Nanobody mutations against a bacterial restriction endonuclease

A tryptophan on a strand, with isoleucines on a helix and a scattering of charged side chains around it, marked this site on a bacterial type II restriction-modification endonuclease. A series of nanobody mutants was ranked against it. Both the structures and the effect of each mutation on binding were computed, not measured.

Target: MSSHTSSFGSFIAKNGFLNEKEVAQKFNNYLNDKDAQAWLIIMGYNLNKIEHVKASVLSGYKADINVIIQIKLKQALDSENLQVKLVSNQKGFNQIDKRKLKSYQEMWNIPPNIYQLLAYFIGELKPTRKDIKYPNKRMLINEFSHTEQQELLTWLNDNKMLIVSDILKGRGEFCAEWVLVIQKIDFNMKWALKNINEVMQHYFDDGSVEISKKGSLRIGKITIQRKGGDNGRESANMLQFKIDPTELLG

Starting nanobody: EVQLVESGGGLVQPGGSLRLSCAASGFTFSYYRMYWVRQAPGKGLEWVATIKPDGRSPYYVDSVKGRFTISRDNAKKSLYLQMNSLRAEDTAVYYCARNPGSVVGPGDYYGPFAYRGQGTLVTVSS

The predicted pose of the binder on its target:
């Protein structure tokens, strides 16, 4: 795998794609990779004291991170949990979390009345009304009564800090500690490495909770949507959280 | 507006102890990895110890491991360095330093040395 030893951008430009395995390989070959050296130093390591680095891609649809970096020092083993976001455009929203509504109910103790509204939003419950945009499939938030909209916004506002923390950072052993955004457009590569707390503050923004013009929800700079594309199939009945990772590039 | 103010330095005999403190203001202290760095007379800056934002995973340069302890109190926005079994070679100005928070690349990065306070002098001599 000599193509990733000295120039991440040149290897990726030839293949047209960047993936998490290539990021892990840059860490594993850090002695020959200036970007990985910079990342380890930013994370707080003295390169001269590292005995071994093992970076691994975590697989799974619900992992809060996608790369774990294990650093062997003379008398210690440490790890850093990294969320890598790979982008090929100047701007664009990426999914950061997507689960069935029942999973979020368990995480956040969603009250039954709020659960029902979100179930209509994602299509888990099928509306019978004909005067909505997607009859017999699902409802937009702005198609609920004003009272229902207000109940939903109030609940979201009361829980926004927990929600943002859970979808960006996560909980437990595999919670994110860093976000690395790599943007590759043609032959140009940029990256940003930021600590998770700064990332959460950025996307939480002013903490505003709103219904979007398209009838979805938003917390700060995080959009809350429903999965599209499956035309009412049960596999499409999911709530999605999205951000634009290019905002971290500065 | 970011301010880091070190204190607790002084003159101490070999084998003695000192506790350094750093008061942080102008930023959300609990968001940042923190460092102690030092500069011995006539030498460059070197880092000594670092600690994650949540207080986990303290890490030390080999020359101080087992003798120095880094800790933080996020409620008080304070960073500490307990220095025991001091030696003449520990004589230096000690600085409290902050992780830069974010770095954009590509490019070389050599550490957080530009994000430090004015320092506190530790002299170890008989």
């Amino acid at each position: 795998m000599s193509s990733h030893t000295s120039s991440f951008g040149s290897f990726i430009a030839k293949n047209g794609f960047l993936n998490e395995k290539e990021v892990a390989q840059k860490f594993n070959n850090y002695l020959n990779d200036k970007d990985a050296q910079a990342w380890l130093i930013i994370m707080g390591y003295n390169l001269n004291k590292i005995e071994h680095v093992k970076a691994s891609v975590l697989s799974g649809y619900k992992a809060d991170i996608n790369v774990i970096i294990q650093i062997k020092l003379k008398q210690a083993l440490d790890s850093e949990n990294l969320q890598v976001k790979l982008v090929s455009n100047q701007k664009g929203f990426n999914q950061i979390d997507k689960r069935k509504l029942k999973s979020y109910q368990e995480m956040w103790n969603i009250p039954p009345n709020i659960y029902q509204l979100l179930a209509y939003f994602i299509g888990e419950l099928k509306p019978t009304r004909k005067d909505i945009k997607y009859p017999n499939k699902r409802m937009l938030i702005n198609e609920f009564s004003h009272t229902e909209q207000q109940e939903l916004l109030t609940w979201l506002n009361d829980n926004k800090m927990l929600i943002v923390s859970d979808i960006l950072k996560g909980r437990g052993e595999f919670c994110a500690e860093w976000v690395l955004v790599i943007q590759k457009i043609d032959f140009n590569m940029k990256w940003a490495l930021k600590n998770i707390n700064e990332v959460m503050q950025h996307y939480f923004d002013d903490g505003s909770v709103e219904i979007s013009k398209k009838g979805s929800l938003r917390i700060g700079k995080i959009t809350i949507q429903r999965k599209g594309g499956d035309n009412g199939r049960e596999s499409a009945n999911m709530l999605q959280f999205k951000i634009d990772p290019t905002e971290l590039l500065g | 507006e970011v301010q880091l103010v070190e204190s607790g330095g002084g003159l101490v005999q070999p084998g003695g102890s000192l506790r350094l403190s750093c008061a942080a203001s102008g930023f959300t202290f609990s968001y940042y990895r923190m460092y102690w760095v030092r500069q011995a007379p006539g030498k460059g800056l070197e880092w000594v110890a670092t600690i994650k934002p949540d207080g986990r995973s303290p890490y030390y340069v080999d020359s101080v491991k087992g003798r120095f302890t880094i800790s933080r109190d996020n409620a008080k926005k304070s960073l500490y360095l307990q220095m025991n079994s001091l030696r003449a070679e520990d004589t230096a100005v000690y600085y409290c330093a902050r992780n830069p928070g974010s770095v954009v690349g590509p490019g070389d990065y050599y550490g957080p040395f530009a994000y430090r306070g004015q320092g506190t002098l530790v002299t170890v001599s008989s």

Each mutant was made from and compared with the parent, the best design up to that point. All mutations were in the nanobody, whose numbering was sequential and followed no antibody scheme.

1. Y31Q replaced an aromatic ring in CDR1 with an amide. The parent could not be placed reliably on the target, so the tyrosine's contacts were unknown. The mutation was predicted to weaken binding. The mutant's placement was also uncertain, leaving no structural explanation.

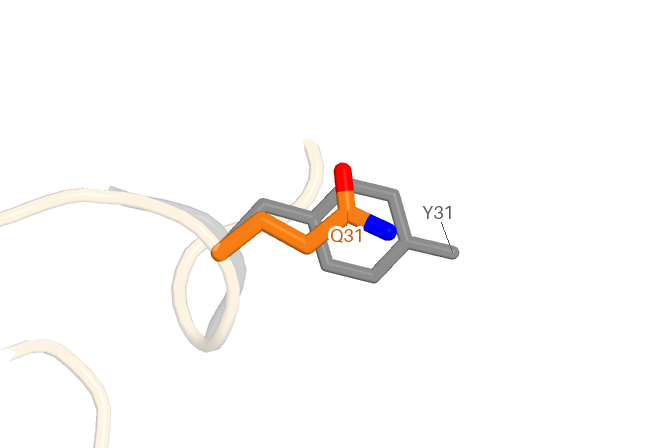
Y31Q, with the parent laid onto the mutant's pose, the old side chain gray and the new one orange; target residues, blue elsewhere, were too distant to draw. Only one of the repeated predictions is pictured each time, with dashes for its possible hydrogen bonds; some don't hold up in repeat predictions, and the text doesn't count them.

2. Y31V put a small, branched hydrophobe in place of the same tyrosine. Predicted binding weakened again, still without a dependable pose. With both polar and nonpolar replacements falling short, the ring itself may have mattered.

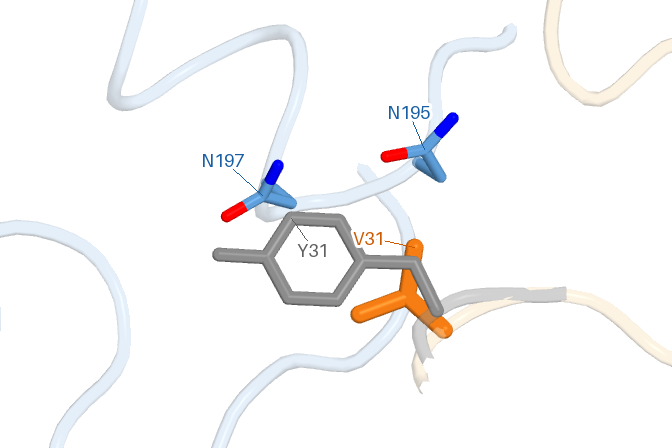
Y31V near target N195 and N197, with the parent laid onto the mutant's pose.

3. V103I added one carbon to a CDR3 valine whose partners were likewise unknown. The modelled interface deteriorated, though neither structure was certain enough to show why.

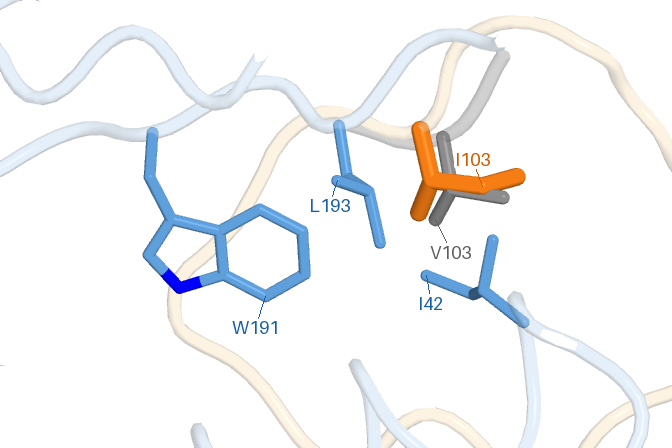
V103I with target I42, W191 and L193.

4. Y59L exchanged a CDR2 tyrosine, also without assignable contacts, for leucine. The modelled interface improved, and this mutant became the parent. It had a credible pose, in which L59 rested against target Y45 and L73. Leucine plausibly suited these hydrophobic neighbours, but that did not establish that tyrosine fitted badly.

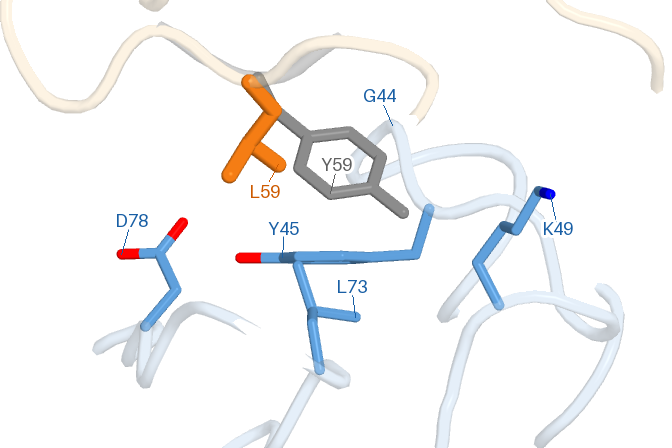
Y59L with target G44, Y45, K49, L73 and D78.

5. Y31D/V103W changed two loops. Y31 had lain against target N197 and E198, with a hydrogen bond to Q201 and a backbone hydrogen bond to N195. V103 had nestled against target I42 and W191 while pairing backbones with L193. Predicted binding weakened sharply, and no reliable pose remained. Aspartate may have repelled target E198, or tryptophan may have crowded the valine's niche, but the effects could not be separated.

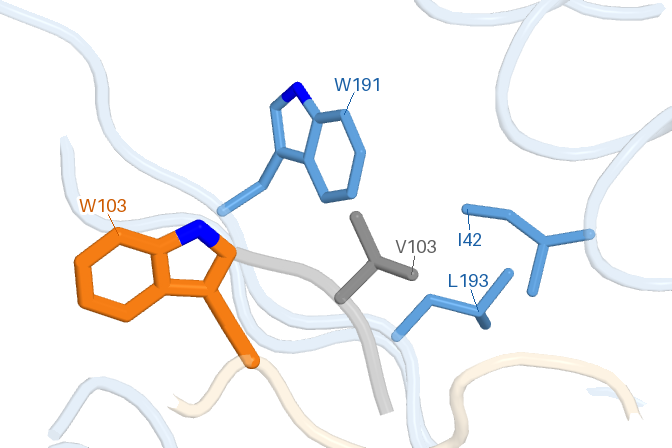
V103W with target I42, W191 and L193, the mutant laid onto the parent's pose.

6. S102V altered a CDR3 serine that had leaned on target K194. The modelled interface deteriorated severely, and the nanobody's placement became uncertain. Valine branches close to the backbone, which may have disturbed the pairing between neighbouring V103 and the target strand.

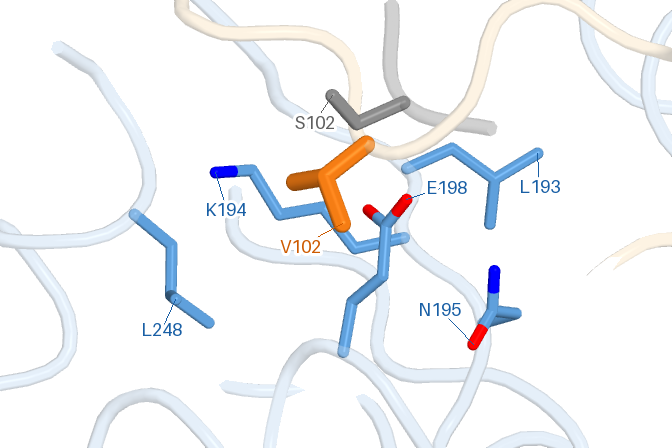
S102V with target L193, K194, N195, E198 and L248, the mutant laid onto the parent's pose.

7. S102E put a negative charge at the same position beside target K194. This too was predicted to weaken binding greatly, and it gave no trustworthy pose. A salt bridge to the lysine might have seemed likely, but target E198 also lay nearby and could have repelled the glutamate.

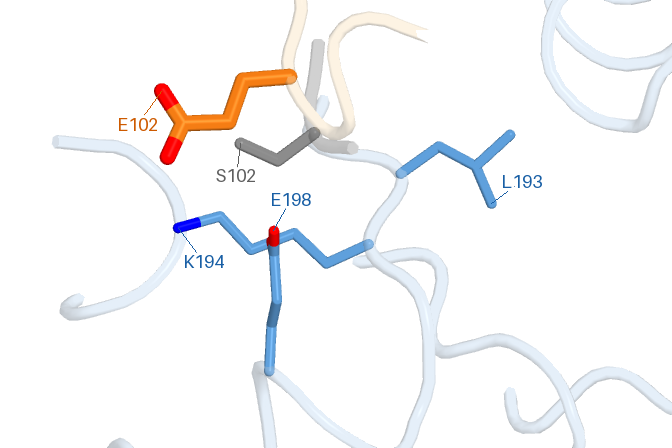
S102E with target L193, K194 and E198, the mutant laid onto the parent's pose.

8. P106V removed a CDR3 proline that had only grazed target D35, M189, K190 and W191. The modelled interface deteriorated badly and lost its defined pose. Such light contacts hardly explained the loss, so proline's rigid ring may have been holding the loop in shape.

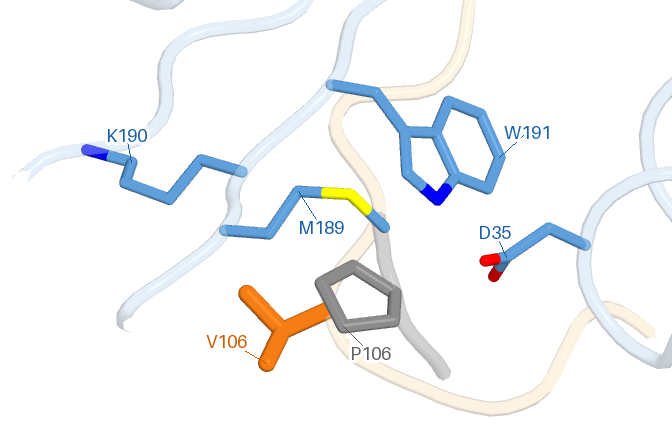
P106V with target D35, M189, K190 and W191.

9. N99E substituted a longer, acidic side chain for a CDR3 asparagine in faint contact with target I42 and W178. It was predicted to strengthen binding and was carried forward. E99 formed a hydrogen bond to target N195, probably helped by its greater reach. Nanobody Y31 gained a backbone hydrogen bond to target N197, D62 met target Q75, and L59 shifted from target L73 to D78. In exchange, nanobody K52 lost its salt bridge to target E80, and S57 its hydrogen bond to target D78.

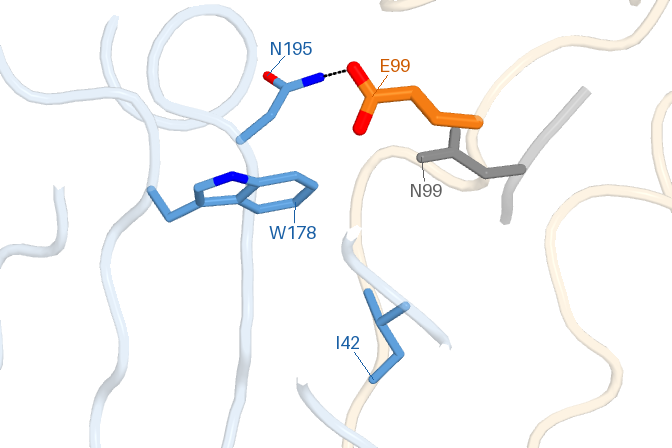
N99E with target I42, W178 and N195.

10. G111D added an acidic side chain where a CDR3 glycine had brushed target I41. The modelled interface improved, giving a new parent. D111 made no lasting target contact. However, nanobody R33 settled against target W178, K52 recovered its salt bridge to target E80, and L59 returned to target L73, while Y109 left target I41 and I42. The benefit was probably indirect, perhaps arising from a less flexible loop.

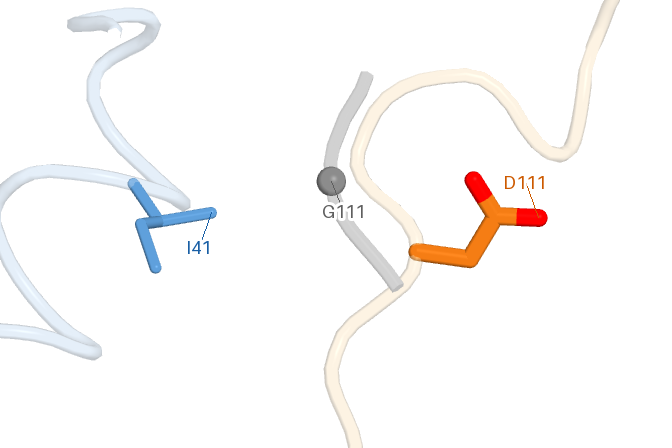
G111D with target I41.

11. V104A trimmed a CDR3 valine that had rested on target L249. Predicted binding was essentially unchanged, so the parent stayed. Alanine only skimmed target W191 and A192, and nanobody R33 lost contact with target W178. The valine's packing apparently contributed little.

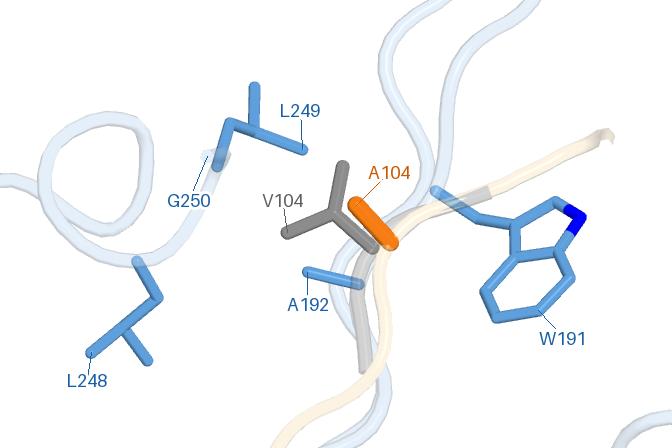
V104A with target W191, A192, L248, L249 and G250.

12. Y110M put a flexible side chain in place of a CDR3 ring lying against target A38 and W191. The modelled interface held about level, and the mutation was not kept. M110 found no steady partner, and nanobody R33 again left target W178. The contacts did not explain why these losses cost so little.

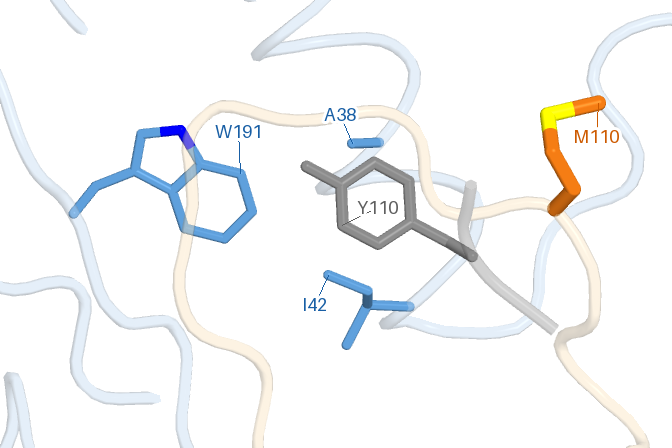
Y110M with target A38, I42 and W191.

13. Y31K introduced a positive charge where tyrosine had packed against target N197, hydrogen-bonded to Q201 and made backbone hydrogen bonds to N195 and N197. A large weakening of binding was predicted, with no dependable pose. Nearby target E198 evidently did not compensate. As every replacement here had fared worse, the tyrosine's flat ring probably provided a fit that the others could not.

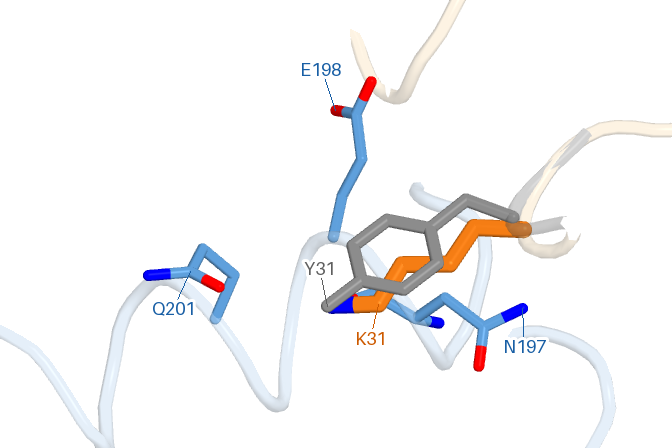
Y31K with target N197, E198 and Q201, the mutant laid onto the parent's pose.

14. R56I/L59Y removed a CDR2 arginine salt-bridged to target E177 and restored tyrosine where leucine had touched target L73. Predicted binding stayed about the same, and the parent was retained. I56 had no stable contact, Y59 lay against target D78, and nanobody Y110 reached target I42. Nanobody K52 lost its bridge to target E80, and K65 its contact with target Q75. Tyrosine at 59 thus seemed tolerable in this background, although the two mutations could have offset each other.

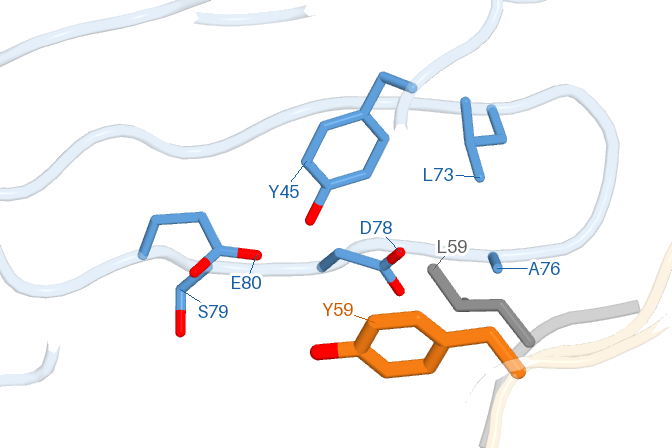
L59Y with target Y45, L73, A76, D78, S79 and E80.

15. P58T/S102R replaced a CDR2 proline with no consistent target contact and the serine beside target K194. The modelled interface improved, and both mutations were kept. T58 also lacked a steady partner. R102 lay along target K194 despite their like charges and hydrogen-bonded to the backbone of target L248 and L249. Nanobody E99 gained packing against target N195, and Y110 against target I42, while Y31 lost its backbone bond to target N195. Unlike valine or glutamate, arginine could donate hydrogen bonds to distant carbonyls, a plausible advantage, though neither mutation was tested alone.

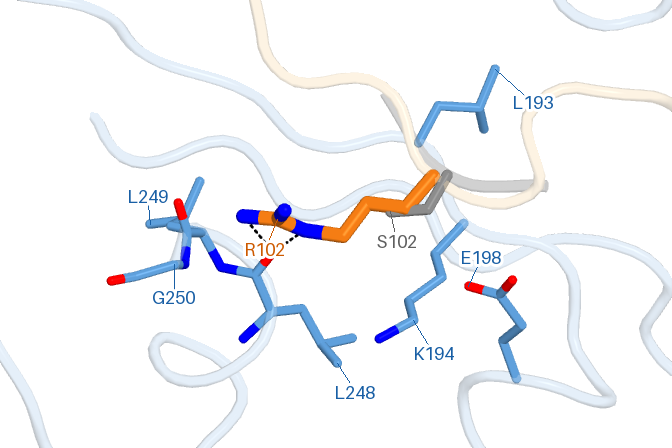
S102R with target L193, K194, E198, L248, L249 and G250.

The best design carried P58T/Y59L/N99E/S102R/G111D. It ranked far above the start and had a confidently predicted interface.

Final nanobody: EVQLVESGGGLVQPGGSLRLSCAASGFTFSYYRMYWVRQAPGKGLEWVATIKPDGRSTLYVDSVKGRFTISRDNAKKSLYLQMNSLRAEDTAVYYCAREPGRVVGPGDYYDPFAYRGQGTLVTVSS

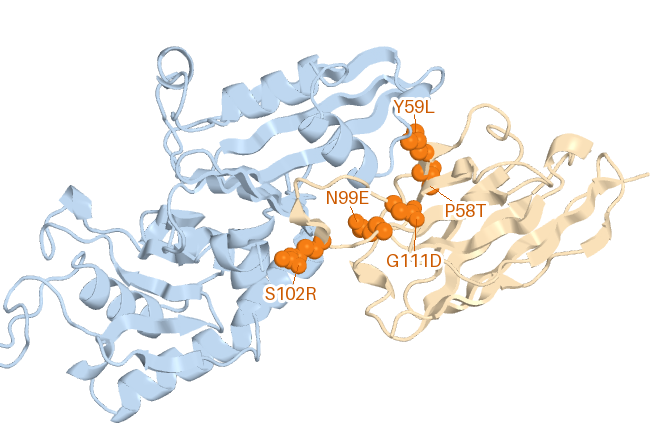
The final complex, with the target pale blue, the nanobody pale orange and the side chains that differ from the start as orange spheres.

The predictions favored a CDR3 that ran along the target strand, with nanobody G101, V103 and G105 pairing backbones with target N195, L193 and W191. They preferred a compact valine at 103 against target I42 and W191, proline at 106, glutamate at 99 to reach target N195, and aspartate over glycine at 111. Arginine at 102, a long hydrogen-bond donor, was favored together with threonine at 58.

Outside CDR3, the models favored tyrosine at 31 against target N197 and Q201 and, less strictly, leucine at 59 against target L73. Nanobody R33 and K52 supplied positive charge to the target's acidic E80 and E177 patch, though neither was varied. Nanobody positions 104 and 110 each tolerated a substitution. The changes to avoid, by these predictions, were replacing Y31 or P106, enlarging V103, and putting valine or glutamate at 102.